Target, the bacterial protein-export chaperone SecB: MADEAPAANGQAVDPNAPQFAPQAVYVKDVSYEAPGGPRIAPDAANPTINLNLNTSVTDLGGDLKEVVLTVRVEAQAAEKTAWLIELQQAGAFGIRNVPAADAQRLLGIFCPTYLLPYARQVVSDLLSKGGFPPFLLPPVNFEALFNQAAERAQQQQQQPQAPATPVN

Starting binder, a 64-residue helical miniprotein: MSEEERARERRERLRAEFEEKLEEVDPEYVPQLREMFELYMKYGMPEEEIEQQYDIYIEEFKKR

In silico complex, binder last:
């Protein structure tokens, strides 16, 4: 009893046409700490930079997903923090009728790559206002990070794990 | 020339231009940029916006 969809020569509407588009970019949270302020001294010339990145995705309802690129970057000199920045750089992305495998790669690779330049500018602006030399977030291989996360999730699916605290 | 043929030629031109520009990119990031380009072509914006977007990413991931 299955029927073919009616052919329409008026460029039949494709209500299933896949669509992907950035909708908005915004900062959800930011903190900047520089306990000693900037110092003009050679002993602060070569700080150690510790950079941590994390990507998360939340369903906003409808066809919208929120992707948050969380950045933590710390500069240490003489084993003390010169400055610390924590940033949640977010975007809302419209995704409609995209196959699940492609949607996961868009959200896990494309979206954080799209967001990184915005995060880079926030970090640079904060350091400039703090009187520090510029530091620019480097390019990031989000494909490698995505593949690592997928491997970790597969291993957890094979091993029982009780979370100690909820992740929100 | 049909609209389908014009669209195919534009996409072929964009692909050729993108591949040429990838020569300036740090090889570590080339697979990522190819995937982003192909997904964007498949699901994303009009072709002229794609051209502007990949110019931004080529500069982002350019060799030092």
């Amino acid at each position: 009893m299955a029927d073919e969809a009616p052919a329409a020569n008026g460029q039949a509407v494709d209500p299933n046409a896949p669509q992907f588009a950035p909708q908005a970019v915004y900062v959800k949270d930011v903190s900047y700490e520089a306990p000693g302020g900037p110092r003009i001294a050679p002993d602060a010339a070569n700080p150690t930079i510790n950079l941590n990145l994390n990507t998360s995705v939340t369903d906003l309802g409808g066809d919208l997903k929120e992707v948050v690129l969380t950045v933590r970057v710390e500069a240490q000199a003489a084993e003390k923090t010169a400055w610390l920045i924590e940033l949640q750089q977010a975007g809302a992305f419209g995704i409609r009728n995209v196959p699940a495998a492609d949607a996961q790669r868009l959200l896990g690779i494309f979206c954080p790559t799209y967001l990184l330049p915005y995060a880079r500018q926030v970090v640079s602006d904060l350091l400039s206002k703090g009187g520090f030399p510029p530091f620019l977030l480097p390019p990031v291989n989000f494909e490698a990070l995505f593949n690592q996360a997928a491997e970790r999730a597969q291993q957890q699916q094979q091993q029982p794990q009780a979370p100690a605290t909820p992740v929100n | 020339m049909s609209e389908e043929e014009r669209a195919r030629e534009r996409r072929e031109r964009l692909r050729a231009e993108f591949e040429e520009k990838l020569e300036e990119v740090d090889p570590e990031y080339v697979p990522q940029l190819r995937e982003m380009f192909e997904l964007y072509m498949k699901y994303g914006m009009p072709e002229e916006e794609i051209e502007q977007q990949y110019d931004i990413y080529i500069e982002e991931f350019k060799k030092r």

The site on SecB comprised a helical stretch from Asp102 to Arg120, a strand around Phe20, and the segment from Pro139 to Glu143. The binder faced it with its second and third helices. All structures and binding outcomes here were computed from models, not measured. Each step altered the best design so far, called the parent sequence.

## Step 1: Gln32Met

The binder's Gln32, in helix 2, hydrogen-bonded to SecB's Thr113 and the backbone of Phe142. Changing it to methionine pushed predicted binding upward, and the change was kept. Met32 lay against the target's Ile109, Asn141, Phe142 and Glu143, with a backbone hydrogen bond to Glu143. A flexible nonpolar chain probably suited this partly hydrophobic patch better than an amide.

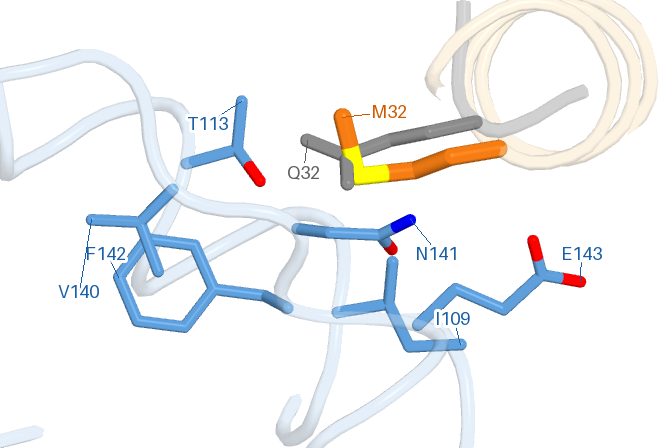
Gln32Met near Ile109, Thr113 and Phe142, with the old side chain gray, the new one orange and target residues blue. Throughout, dashed lines are the polar contacts of just the one model drawn; some don't hold up in repeat predictions, and the text doesn't count them.

## Step 2: Glu60Leu

In binder helix 3, Glu60 formed a salt bridge with the target's Arg120. The leucine variant was expected to bind more strongly and became the parent sequence. Leu60 touched SecB's Leu116 and Arg120, while the binder's Ile56 reached Pro117. Burying nonpolar surface apparently outweighed the lost charge pair.

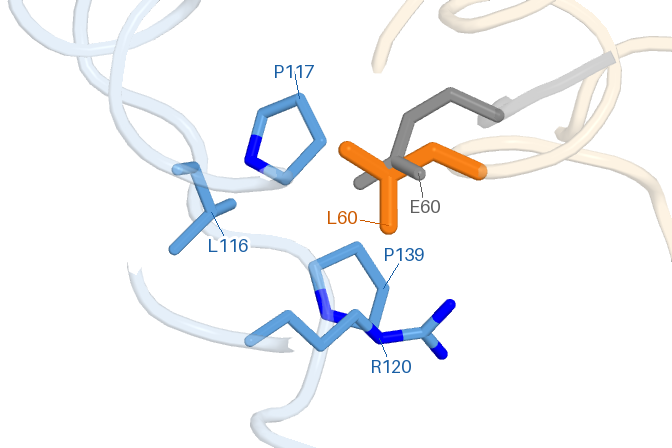
Glu60Leu beside the target's Leu116, Pro117 and Arg120.

## Step 3: Glu35Pro

The binder's Glu35, in helix 2, rested on SecB's Arg105 and formed a salt bridge with it, close to the like-charged Glu143. With proline there, modelled binding was far poorer, and no reliable complex emerged. Proline removes the charge and disrupts helical hydrogen bonding, and either could have mattered.

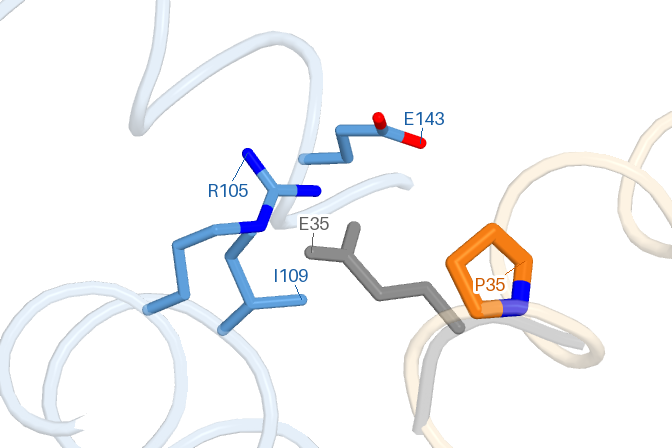
Glu35Pro near the target's Arg105, Ile109 and Glu143.

## Step 4: Met32His and Leu39Ala

Met32 covered the target's patch around Ile109 and Phe142, while Leu39, further along helix 2, touched Asp102, Arg105 and Leu106. With histidine and alanine in their places, the binder was predicted to engage SecB less readily. His32 hydrogen-bonded to Thr113 but left Ile109, and Ala39 touched only Phe110. Lost hydrophobic contact was a plausible cause, though neither change could be blamed alone.

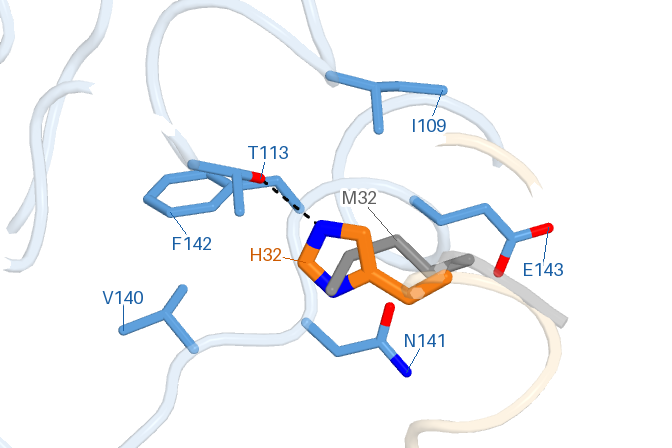
Met32His among the target's Ile109, Thr113, Phe142 and Glu143.

## Step 5: Tyr43Phe

Tyr43, at the end of binder helix 2, sat against SecB's Pro18, Val98, Pro99 and Asp102. It hydrogen-bonded to Asp102 and, backbone to backbone, to Phe20. Phenylalanine here gave a much worse predicted binder, with no dependable placement on the target. The hydroxyl's bond to Asp102 may have mattered in this particular parent sequence.

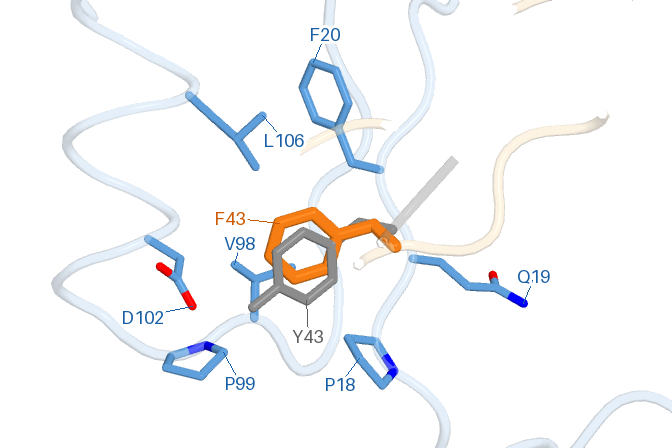
Tyr43Phe beside the target's Phe20, Val98, Pro99 and Asp102.

## Step 6: Glu35Gln

The binder's Glu35, partner of SecB's Arg105, became glutamine. This sent computed binding sharply downward and left the binder's position uncertain. Glutamine is similar in size and fits helices well, so the missing negative charge was the likely cause.

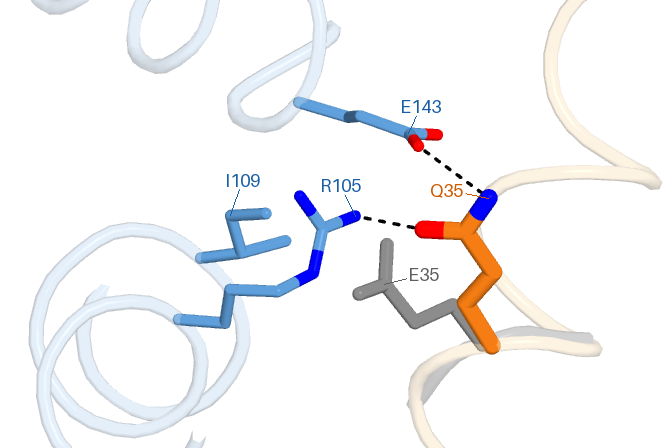
Glu35Gln near the target's Arg105 and Glu143.

## Step 7: Glu35Asp and Phe61Trp

Glu35 paired with the target's Arg105, and Phe61, in binder helix 3, touched Thr113 and Pro139. The variant with aspartate and tryptophan was expected to bind more weakly than the parent sequence. Asp35 lost Arg105 yet stayed near Glu143, while Trp61 added contact with Leu116 and a hydrogen bond to Val140's backbone. The shorter acid may have been responsible, but the two effects were not separated.

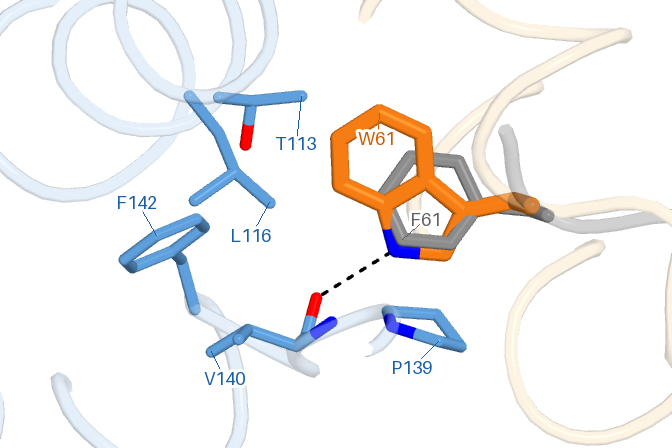
Phe61Trp beside the target's Thr113, Leu116, Pro139 and Val140.

## Step 8: Glu35Phe

Phenylalanine replaced the binder's Glu35 opposite SecB's Arg105. The variant showed far poorer predicted binding and no trustworthy docked structure. An aromatic ring apparently could not stand in for the salt bridge.

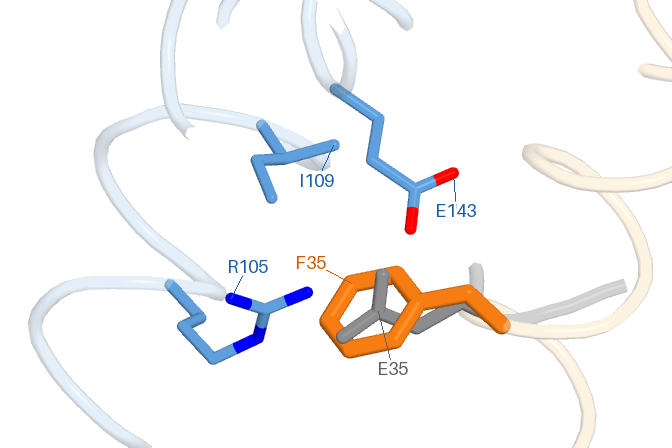
Glu35Phe near the target's Arg105 and Ile109.

## Step 9: Tyr29Ser

Tyr29, early in binder helix 2, leaned on the target's Pro139 and Asn141. With serine, the modelled binder bound less readily. Ser29 made no lasting contact, and the binder's Glu28 and Met32 lost interactions with Asn141 and Phe142, respectively. The large ring probably helped seat this end of the helix.

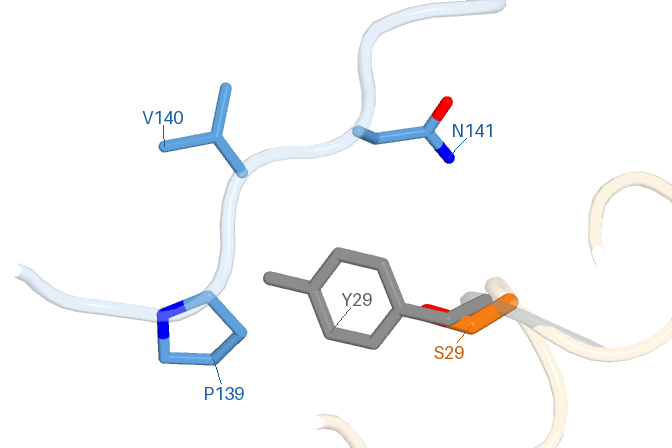
Tyr29Ser beside the target's Pro139, Val140 and Asn141.

## Step 10: Leu60Ile

The binder's Leu60, against SecB's Leu116 and Arg120, became isoleucine. The prediction was an essentially neutral change, so leucine stayed. Ile60 retained Arg120 and traded Leu116 for Pro117, suggesting that nonpolar character mattered more than exact branching.

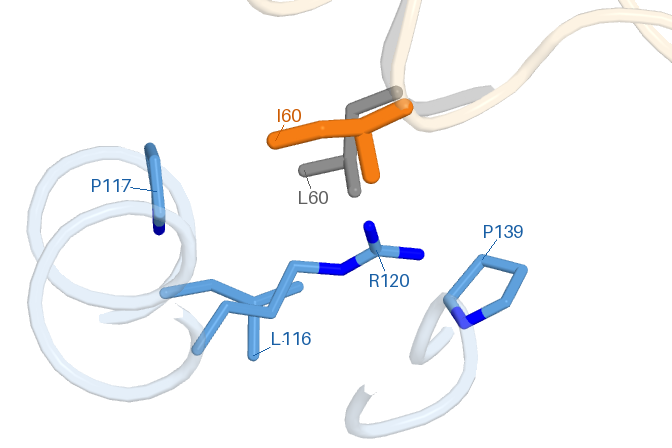
Leu60Ile near the target's Leu116, Pro117 and Arg120.

## Step 11: Phe61Ile

The binder's Phe61 spanned the target's Thr113 and Pro139. Isoleucine there lowered predicted binding. Ile61 reached only Pro139, and the binder's Met36 also lost touch with Thr113. The smaller, branched side chain probably filled this space less well than a ring.

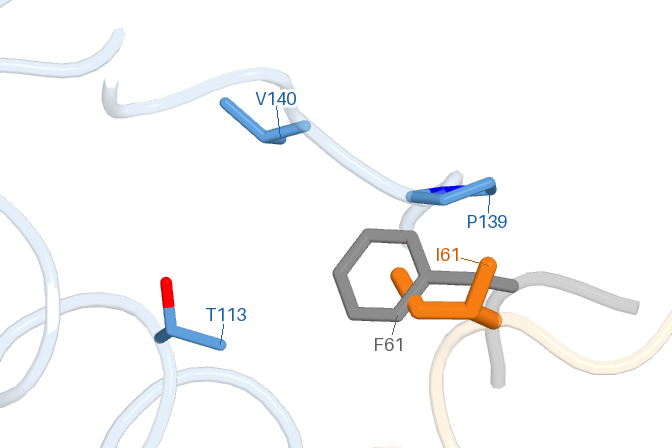
Phe61Ile beside the target's Thr113 and Pro139.

## Step 12: Glu35Asp and Tyr54Val

Glu35 was paired with SecB's Arg105, whereas Tyr54, in binder helix 3, had no regular target contact. The aspartate and valine variant was expected to bind more weakly. This time Asp35 kept the salt bridge, though without glutamate's packing against Arg105, and Val54 stayed off the target. Charge alone may have been insufficient, or valine may have unsettled the binder's helix.

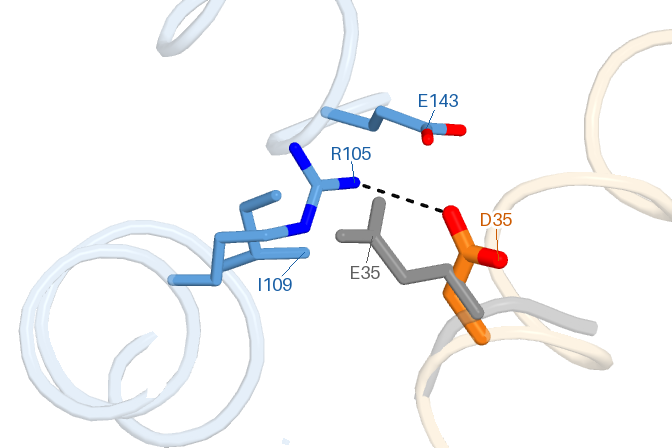
Glu35Asp near the target's Arg105 and Glu143.

## Step 13: Tyr43Ala

The binder's Tyr43, lodged among SecB's Pro18, Val98, Pro99 and Asp102, was cut back to alanine. Computed binding was far poorer. The binder docked differently, with Ala43 against the target's Tyr114, suggesting that the ring had anchored the original arrangement.

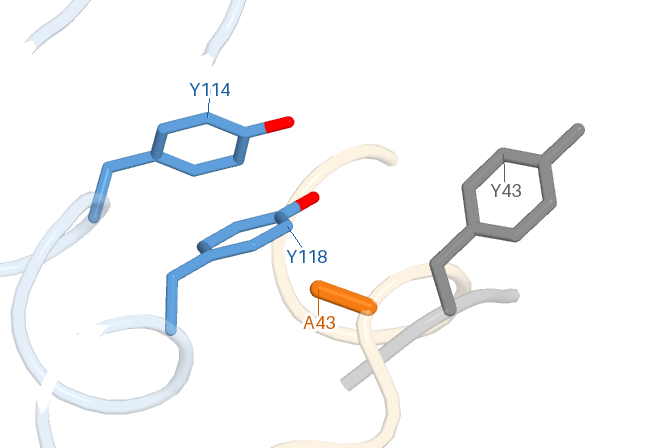
Tyr43Ala, with the old binder overlaid on the new pose, near the target's Tyr114 and Tyr118.

## Step 14: Tyr40Phe and Phe61Tyr

Tyr40, in binder helix 2, touched the target's Phe20 and Phe110, while Phe61 touched Thr113 and Pro139. With the two ring types exchanged, the binder was predicted to bind more readily, and both changes were carried forward. Phe40 additionally reached Leu106 and Tyr114, and Tyr61 hydrogen-bonded to Val140's backbone. Plausibly, one hydroxyl left a hydrophobic patch while another found a partner, but the credit could not be divided.

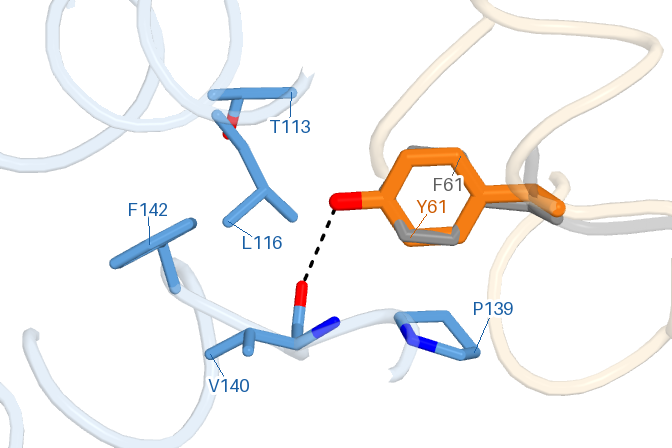
Phe61Tyr beside the target's Thr113, Pro139 and Val140.

## Step 15: Glu3Tyr and Tyr43Phe

Glu3, in binder helix 1, made no consistent target contact, while Tyr43 occupied its pocket and hydrogen-bonded to SecB's Asp102. Tyrosine at 3 with phenylalanine at 43 proved about neutral in the prediction and was not kept. Tyr3 stayed clear of the target. Phe43 lost the Asp102 hydrogen bond but retained most packing and the backbone bond to Phe20. The contrast with step 5 suggested that the hydroxyl's importance depended on the rest of the sequence.

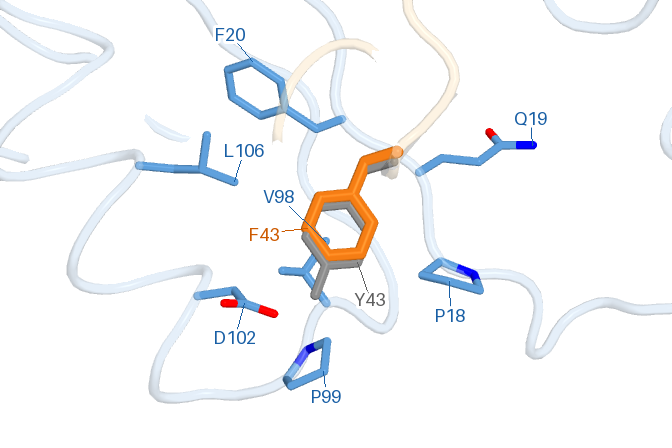
Tyr43Phe among the target's Phe20, Val98, Asp102 and Leu106.

## Step 16: Tyr57Leu

Tyr57, in binder helix 3, contacted SecB's Thr113, Tyr114 and Pro117 and hydrogen-bonded to Tyr114's backbone. Leucine left predicted binding about where it was, and tyrosine stayed. Leu57 held Thr113 and Pro117, while the binder's Gln53 took up a bond to Tyr114's backbone, perhaps compensating.

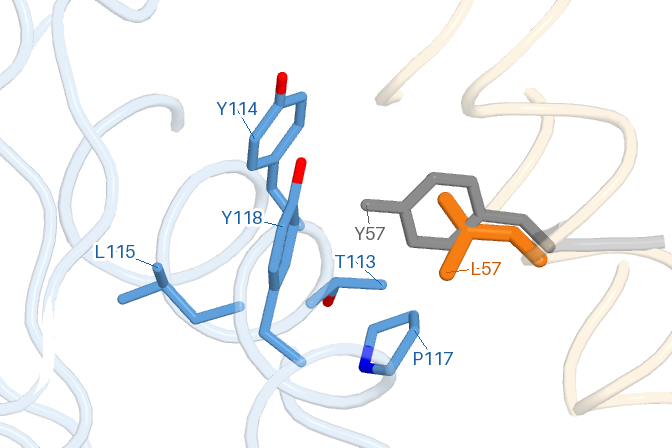
Tyr57Leu beside the target's Thr113, Tyr114 and Pro117.

## Step 17: Glu3Leu

The binder's Glu3, away from the interface, became leucine. Expected binding was on par with the parent sequence, which was retained. Leu3 had no stable contact either, the likely reason it mattered little.

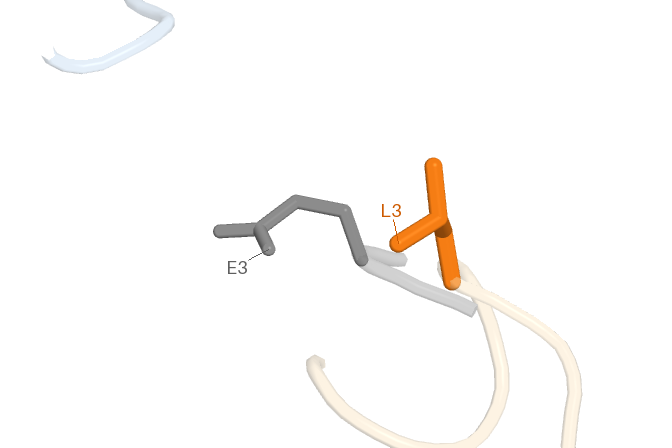
Glu3Leu, with the old binder overlaid on the new pose and no target residue close enough to draw.

## Step 18: Met36Gly

Met36, in the middle of binder helix 2, lay against SecB's Phe110, Thr113 and Tyr114. The glycine variant showed better modelled binding and was adopted. Gly36 only grazed Phe110, and although the binder's Leu39 regained contact with Asp102, several other contacts disappeared. Relief of crowding was possible, but the contacts did not explain the gain.

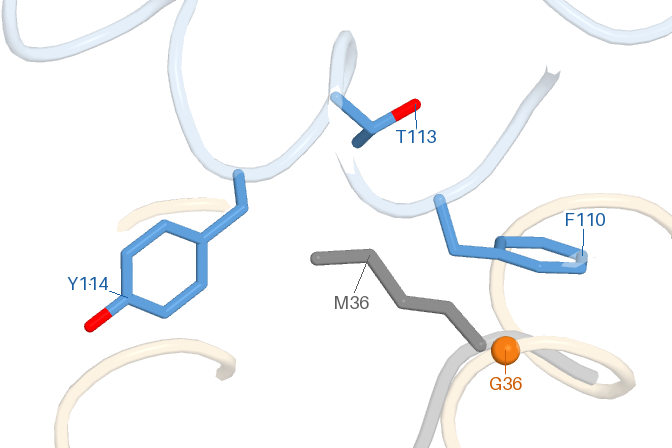
Met36Gly near the target's Phe110, Thr113 and Tyr114.

## What SecB wanted from a binder

The best design came from step 18 and carried Gln32Met, Met36Gly, Tyr40Phe, Glu60Leu and Phe61Tyr. Its interface was modelled with confidence, and its predicted binding was far better than the starting binder's.

Final binder: MSEEERARERRERLRAEFEEKLEEVDPEYVPMLREGFELFMKYGMPEEEIEQQYDIYIELYKKR

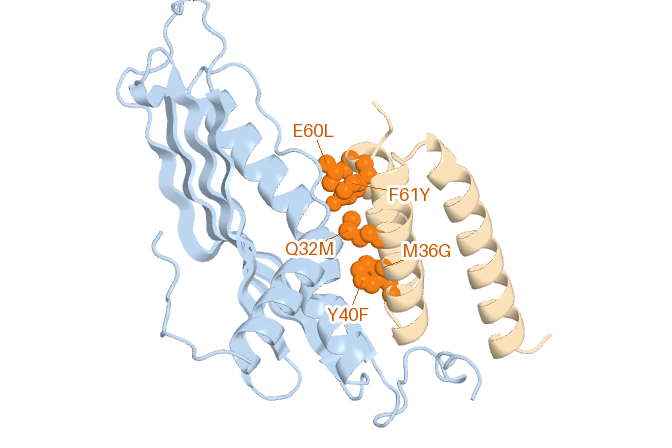
The whole final complex, with the target pale blue, the binder pale orange and side chains that differ from the start as orange spheres.

The predictions favored glutamate at binder position 35, facing SecB's Arg105, and an aromatic ring at 43, in the pocket by Val98 and Pro99. Tyrosine was the safer choice there. They also favored a large side chain at 29 against Pro139, methionine at 32 by Ile109 and Phe142, and leucine or isoleucine at 60 by Arg120. Phe40 over the target's Phe110 and Tyr61 beside Val140's backbone were favored as a pair. Leu39 stayed against Leu106, although its role was never isolated.

Position 36 did better with glycine than with methionine, while 57 accepted leucine and 3 made little difference. The changes to avoid, according to the predictions, were removing the charge at 35 and shrinking the rings at 29, 43 or 61. Shortening the acid at 35 also looked unfavorable, though it was tried only alongside other changes.